# Mutating a nanobody against a yeast thioesterase domain

The target was a thioesterase domain-containing protein from Saccharomycetales. The site combined a stretch near its N-terminus with nearby helix and loop surfaces.

Target sequence: MGKHNHRPRLYDFPFTKTIDSRWSDIDRYGHLNNTVYYVLYDALINSYYTAHCGWDPADASQQIGLVVSSATDYFDIVDGFPHPITLGLAVTKLGNSSVEFKIGVFQGAKDQQGIVNSYDTAKAIGKFVHVFVDRSTNKTNPNGLSPNLRNGLVKILKEKPNL

Starting nanobody (VHH): QVQLVESGGGSVQAGGSLRLSCAASGKTSSIKAMGWFRQAPGKEREGVAALNVGIGTTYYADSVKGRFTVSLDNAKNTVYLQMNSLKPEDTALYYCAASRKYGLGFPKEDVIDYWGQGTQVTVSA

Predicted complex (target, then binder):
Amino acid sequence: MGKHNHRPRLYDFPFTKTIDSRWSDIDRYGHLNNTVYYVLYDALINSYYTAHCGWDPADASQQIGLVVSSATDYFDIVDGFPHPITLGLAVTKLGNSSVEFKIGVFQGAKDQQGIVNSYDTAKAIGKFVHVFVDRSTNKTNPNGLSPNLRNGLVKILKEKPNL
Amino acid sequence: QVQLVESGGGSVQAGGSLRLSCAASGKTSSIKAMGWFRQAPGKEREGVAALNVGIGTTYYADSVKGRFTVSLDNAKNTVYLQMNSLKPEDTALYYCAASRKYGLGFPKEDVIDYWGQGTQVTVSA
């Protein structure tokens, strides 16, 4: 059995970001508030768009992504402030006008060399689906995702295993 | 599996340059990261440079930053190490390495799934 079929590890994600947690993100028990997960997913995805897809939210000529599905599976508690959090991002499906993301949420502890443990196991797994539309029509473009969006997204597309 | 074949090693005077190549063959679609390690006589093998496939994020040891550049030709499944401003302390056996795991920083040996046989680089004073 070659593949791990349970919770993904940090090394499974082609794009990662470590952030400092914020005091305001914790619930009354010191844990990361469950609503904050979606704020983190949104920020991570849009960071990827701007960094790798040539996307500028202020450019009205560009397509805009609408969230059509979001979900989170929670496996372990994430400690909030003052602990760091590491997020991983991958594209699991890339359609003509749609993209499905998988987001891994990790505690992000660093070793003595300052390196986040790549074998760390996800404490939560998020799913976000965007459908891109032209802003003028609020409908999908027949030609699909703009070239810049597709080119950037394909870089983090996970290869589907053969069945 | 995956086979890695290095080339481009040799002898050079200090201040000179060399470019190492590593061609990957076999089930190369499983490779998520590639890079270079080196081992000088009497020393432990150490990571030199690496990159993640796709995004192309690169990582370098502090001792080679600004002098070495790692790059990938996806069409040829070949990773390169351009070594400039070479110093005698760069003398080592250089190994190509590949992993089925994405790298998250400076590469550690425990994440490496495939190794090349090594190519010698010798830098004379």
């Amino acid at each position: 059995m070659g593949k791990h079929n349970h919770r993904p590890r940090l090394y499974d994600f082609p794009f990662t970001k470590t952030i400092d947690s914020r005091w305001s993100d914790i619930d009354r028990y010191g844990h990361l508030n469950n609503t904050v997960y979606y704020v983190l997913y949104d920020a991570l995805i849009n960071s990827y768009y701007t960094a790798h897809c040539g996307w500028d939210p202020a450019d009205a000529s560009q397509q805009i992504g609408l969230v059509v599905s979001s979900a989170t599976d929670y496996f372990d508690i994430v400690d909030g402030f003052p602990h760091p959090i590491t997020l991983g991002l991958a594209v699991t499906k890339l359609g003509n006008s749609s993209v499905e993301f998988k987001i891994g949420v990790f505690q992000g502890a660093k070793d003595q060399q300052g390196i986040v443990n790549s074998y760390d196991t996800a404490k939560a797994i998020g799913k976000f689906v965007h459908v891109f539309v032209d802003r003028s029509t609020n409908k999908t473009n027949p030609n699909g995702l703009s070239p810049n969006l597709r080119n950037g997204l394909v870089k983090i597309l996970k290869e589907k295993p053969n069945l | 599996q995956v086979q890695l074949v290095e080339s481009g090693g040799g002898s050079v005077q200090a201040g000179g340059s060399l470019r190492l190549s590593c061609a990957a063959s076999g089930k190369t679609s499983s490779i998520k990261a590639m890079g270079w390690f080196r081992q000088a006589p009497g020393k432990e093998r150490e990571g030199v440079a690496a990159l993640n496939v796709g995004i192309g994020t690169t990582y370098y040891a502090d001792s080679v930053k600004g002098r070495f550049t790692v790059s990938l030709d996806n069409a040829k499944n070949t990773v390169y190490l351009q070594m400039n401003s070479l110093k005698p302390e760069d003398t080592a056996l250089y190994y190509c390495a590949a992993s089925r795991k994405y790298g998250l920083g400076f590469p550690k040996e425990d994440v490496i799934d495939y190794w090349g046989q090594g190519t010698q680089v010798t830098v004379s004073a």

Numbering runs sequentially along each chain, without an antibody scheme. All structures and binding effects here were computed, not measured.

In the starting model, the binder's CDR3 lay along target residues Leu10 to Thr16 and reached Asp111, Ser118 and Tyr119, while CDR2 met target Phe15 and Ile156. Each round mutated the reference, meaning the best design so far.

## 1. I55K + K101R + Y102W + F106H

Against the target, this variant was predicted to perform far worse than the reference. No reliable pose emerged. Binder Ile55 in CDR2 had rested on target Phe15 and Ile156, a greasy surface that probably suits a charged lysine poorly, though any of the CDR3 mutations could also have contributed.

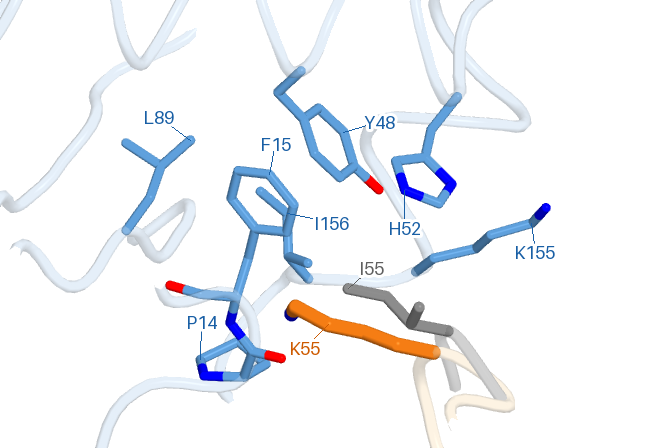
I55K overlaid on the reference pose near target Phe15, Tyr48 and Ile156, with the old side chain gray, the new one orange and target residues blue. Throughout, dashed lines are the polar contacts of just the one model drawn; the text follows the consensus of the predictions, so the two can differ.

## 2. Y102L + L104I + K108N + D110A

Set beside the reference, this variant was expected to bind far more weakly. It could not be placed with confidence. Binder Tyr102 had covered target Tyr11 through Pro14, and Lys108 had formed a salt bridge with target Asp111. Losing both the ring and the charge may have been too much.

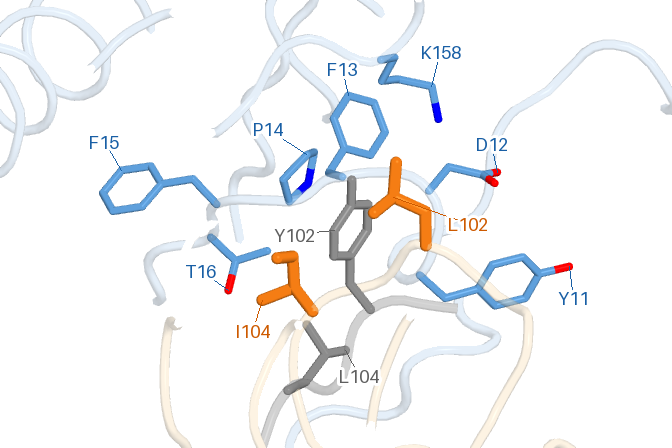
Y102L and L104I with target residues Tyr11 through Thr16.

## 3. V111M

V111M rendered the binder more potent in the prediction and became the reference. Both valine and methionine at this CDR3 position packed against target Tyr119. The longer, flexible methionine plausibly fitted the aromatic ring better.

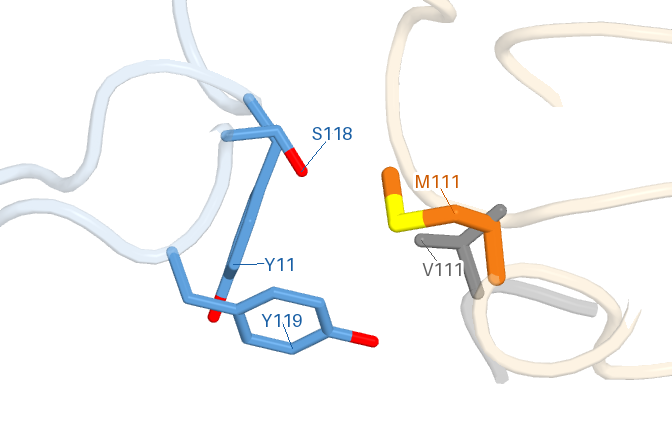
V111M beside target Tyr11, Ser118 and Tyr119.

## 4. S29R + K101V + L104H + M111Y

This variant was modelled as a weaker binder than the reference. Binder His104 added hydrogen bonds to the backbone of target Leu10 and Phe13, and Tyr111 still met target Tyr119. However, the short Val101 lost lysine's contact with Tyr119, one possible cost. Position 29 in CDR1 only grazed the target either way.

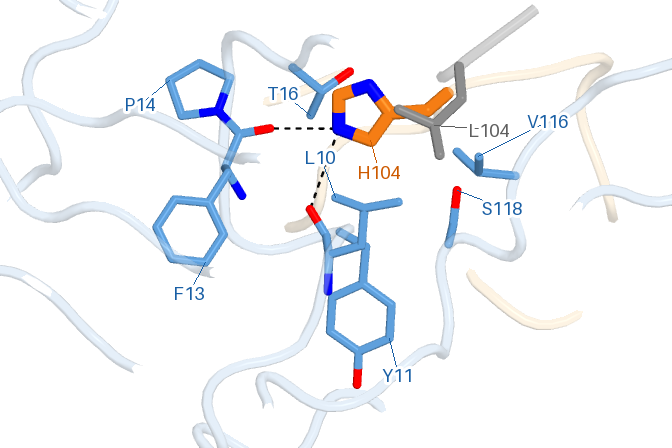
L104H among target Leu10, Phe13, Thr16 and Ser118.

## 5. S29R + G54D + I55L + Y102P

These mutations sharply weakened predicted affinity. The model gave no dependable pose. Binder Tyr102 had shared a backbone hydrogen bond with target Tyr11. Proline has no amide hydrogen, restricts the backbone and lacks an aromatic ring, which made it the likeliest culprit.

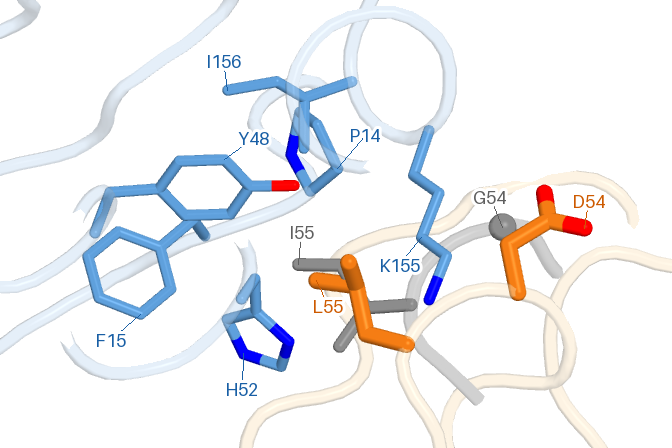
I55L and G54D near target Phe15, Tyr48, Lys155 and Ile156.

## 6. G54N + K101R + L104V + K108R

This variant was predicted to perform on par with the reference, which stayed. Binder Asn54 and Asn52 gained hydrogen bonds to the backbone of target Lys155 and Pro14, respectively. Val104 traded target Thr16 for Val116, and Arg108 exchanged the salt bridge for packing on target Tyr119. Gains and losses may have cancelled.

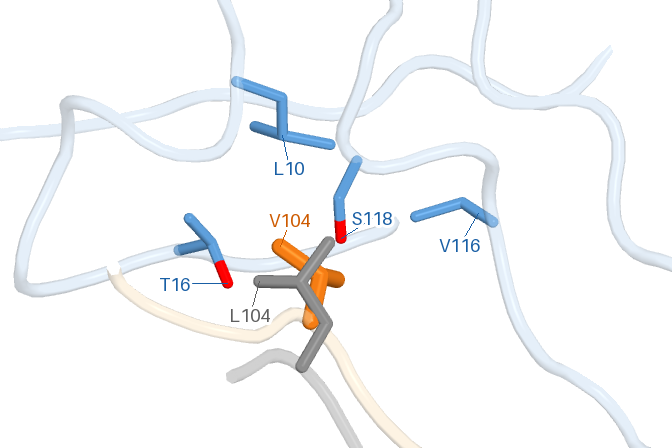
L104V with target Leu10, Thr16, Val116 and Ser118.

## 7. K101R

Compared with the reference, K101R was expected to bind more weakly. Binder Lys101 had packed on target Tyr11 and Tyr119. Arginine kept the first contact but replaced the second with a hydrogen bond. That packing was apparently worth more than the new polar contact.

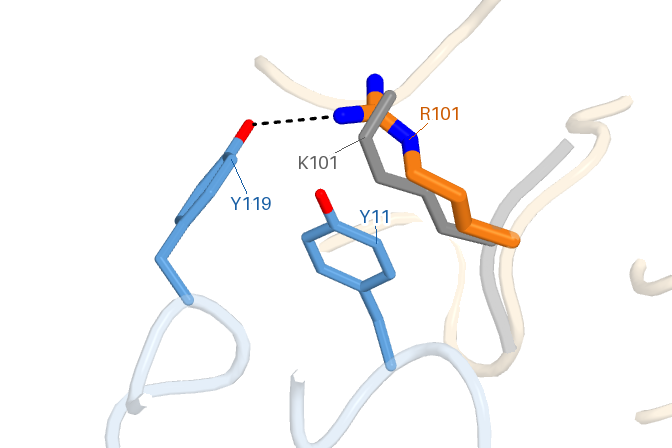
K101R beside target Tyr11 and Tyr119.

## 8. K32N

K32N made the binder less potent in the model. Neither residue at this CDR1 position held a steady target contact, and elsewhere the binder actually gained contacts through Asn52 and Asp110. The contacts did not explain the decline.

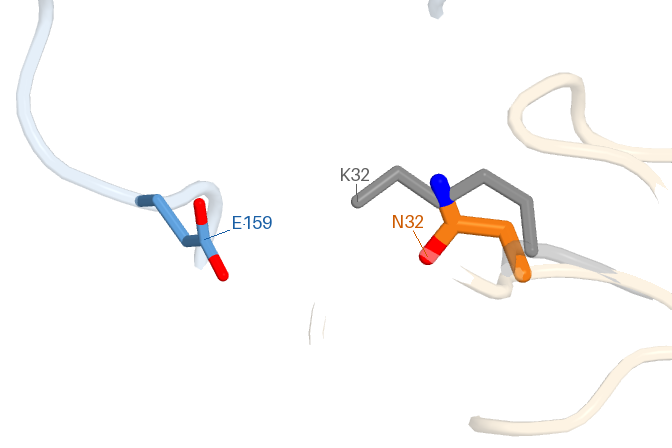
K32N with target Glu159.

## 9. G54D + I55L + L104V

This variant was a stronger predicted binder and became the reference. Binder Leu55 kept isoleucine's contacts with target Phe15, Tyr48 and Ile156 and added His52 and Lys155, suggesting that leucine's shape filled this patch better. Asp54 only brushed target Lys155. Val104 and Asn52 made the same contacts as in round 6, and binder Lys108 picked up target Ile115. No mutation was isolated, but carrying G54D and I55L successfully here strengthened the case against proline in round 5.

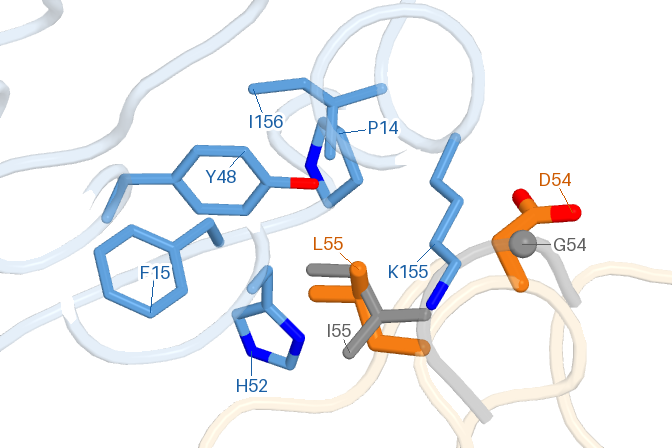
I55L and G54D near target Phe15, Tyr48, His52, Lys155 and Ile156.

## 10. D54Q + K101W + F106M + M111W

This combination greatly lowered computed affinity. No trustworthy pose was found. Binder Lys101 and Met111 had both leaned on target Tyr119, and two rigid tryptophans may have crowded a space that suited flexible chains.

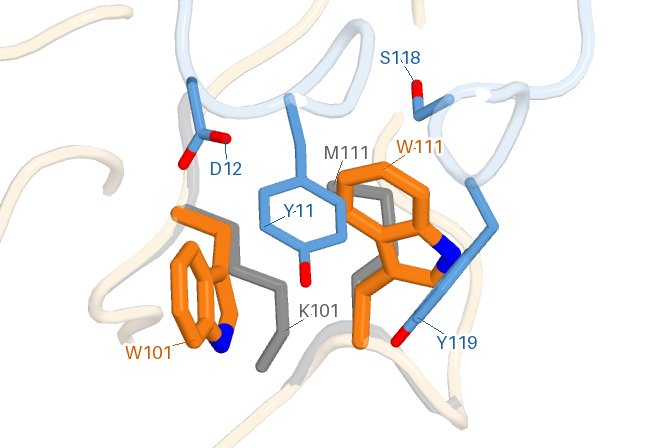
K101W and M111W overlaid on the reference pose near target Tyr11, Ser118 and Tyr119.

## 11. D54N + L55I + Y102W

Against the target, this variant was predicted to perform worse than the reference. Binder Asn54 hydrogen-bonded to the backbone of target Lys155, but Ile55 lost the packing on Lys155 and Ile156. Trp102 kept the backbone bond to target Tyr11 yet no longer packed against it. Either loss could have outweighed the added bond.

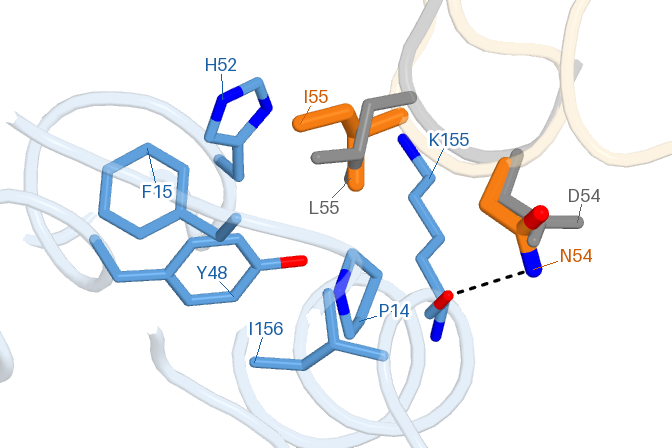
L55I and D54N near target Phe15, His52, Lys155 and Ile156.

## 12. K101G + Y102M + V104L + D110M

Next to the reference, this variant was expected to bind far more weakly. Its placement was uncertain. Binder Lys101, Tyr102 and Asp110 had together engaged target Tyr11 and Tyr119, so replacing all three probably undermined CDR3. Leu104, present in earlier references, was a less likely cause.

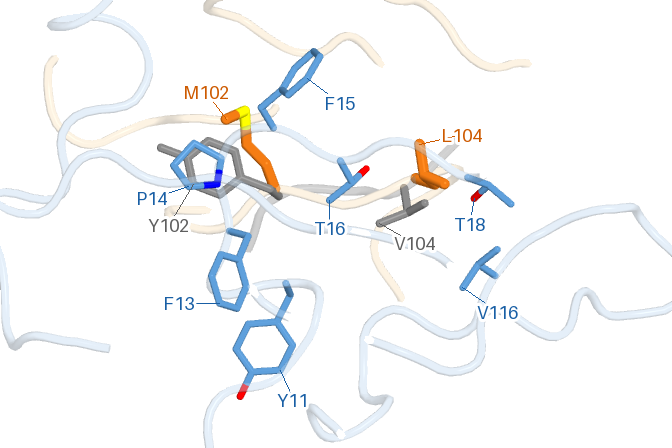
V104L and Y102M with target Tyr11, Phe13, Pro14, Thr16 and Val116.

## 13. D54A + K101R + K108R

These mutations left the binder about as potent in the prediction, and the reference stayed. Binder Ala54 hardly reached the target. Arg108 retained the salt bridge with target Asp111 but lost Ile115. Arg101 behaved as in round 7, and the contacts did not show why no net penalty followed here.

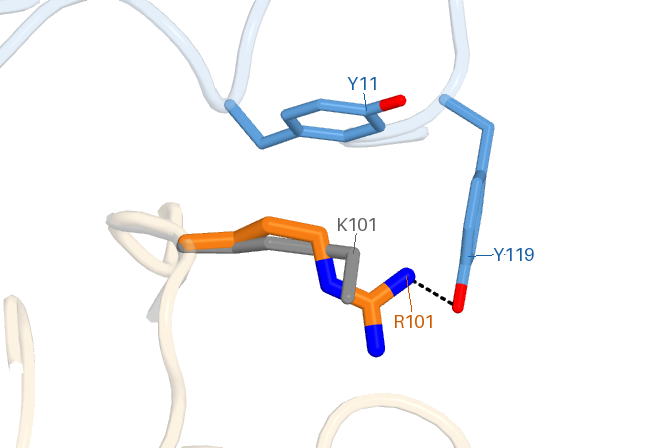
K101R with target Tyr11 and Tyr119.

## 14. K32R + V104A + F106L + P107L

This variant was modelled as a stronger binder and became the reference. In CDR3, Leu106 packed on target Ile115, which phenylalanine had only skimmed, and binder Asp110 added packing on target Tyr119. Ala104 kept only target Leu10, while Arg32 and Leu107 had no steady contacts. A better aliphatic fit at 106 was plausible, but was not tested alone.

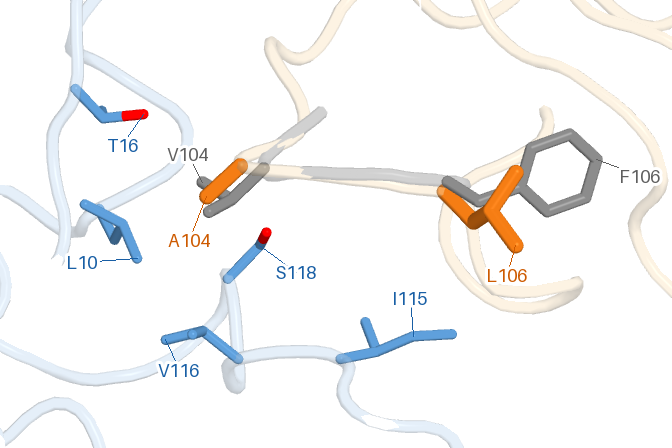
V104A and F106L near target Leu10, Ile115, Val116 and Ser118.

## 15. V53T + L55I + K108N + M111E

This set severely weakened predicted affinity. No convincing pose remained. Asn108 removed the binder's charge opposite target Asp111, and Glu111 put a carboxylate where methionine had packed on target Ser118 and Tyr119. Both changes, along with the return to Ile55, may have contributed.

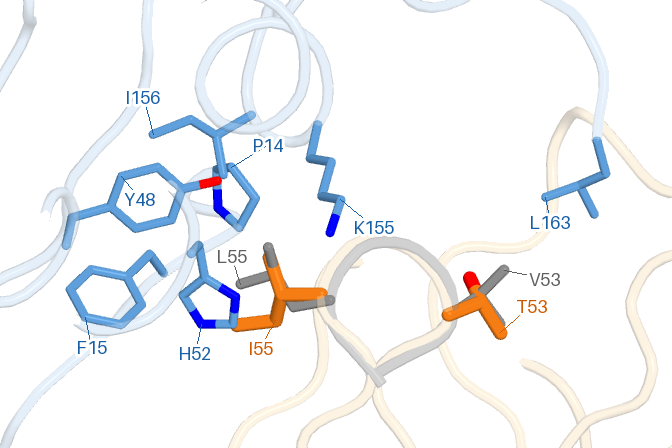
L55I and V53T overlaid on the reference pose near target Phe15, Tyr48, His52 and Ile156.

## What the target favored

The best design came from round 14 and carried K32R + G54D + I55L + L104A + F106L + P107L + V111M. It was predicted to bind far better than the start, with a confidently modelled interface in which binder Asp54 also formed a salt bridge with target Lys160.

Final sequence: QVQLVESGGGSVQAGGSLRLSCAASGKTSSIRAMGWFRQAPGKEREGVAALNVDLGTTYYADSVKGRFTVSLDNAKNTVYLQMNSLKPEDTALYYCAASRKYGAGLLKEDMIDYWGQGTQVTVSA

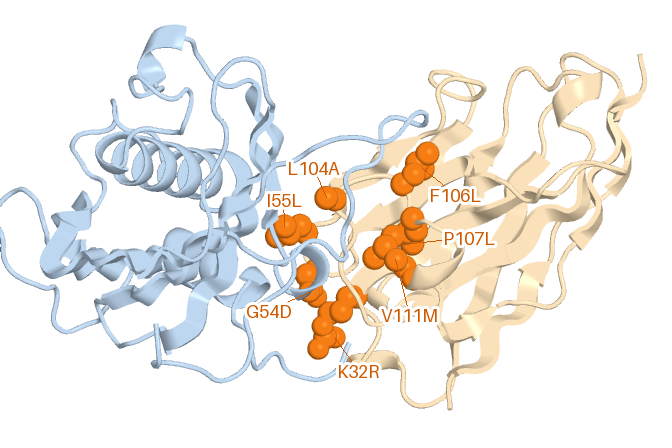
The final complex, with the target pale blue, the binder pale orange and side chains differing from the start as orange spheres.

The predictions favored keeping binder Tyr102 along target Tyr11 to Pro14. Every variant replacing it fared worse, although each carried other mutations. Around target Tyr119, they favored flexible Lys101 and Met111, the two choices supported by single mutations, together with Asp110 and its backbone hydrogen bond.

In combinations, they favored Leu55 on the patch around target Phe15, Tyr48 and Ile156, Leu106 against target Ile115, and a positive residue at 108 facing target Asp111. Binder positions 54 and 104 tolerated several side chains.

The models argued against Asn32 and, less firmly, against charge at 55 or 111, proline at 102 and paired tryptophans at 101 and 111. Extra hydrogen bonds did not reliably improve predicted binding, especially when packing was lost.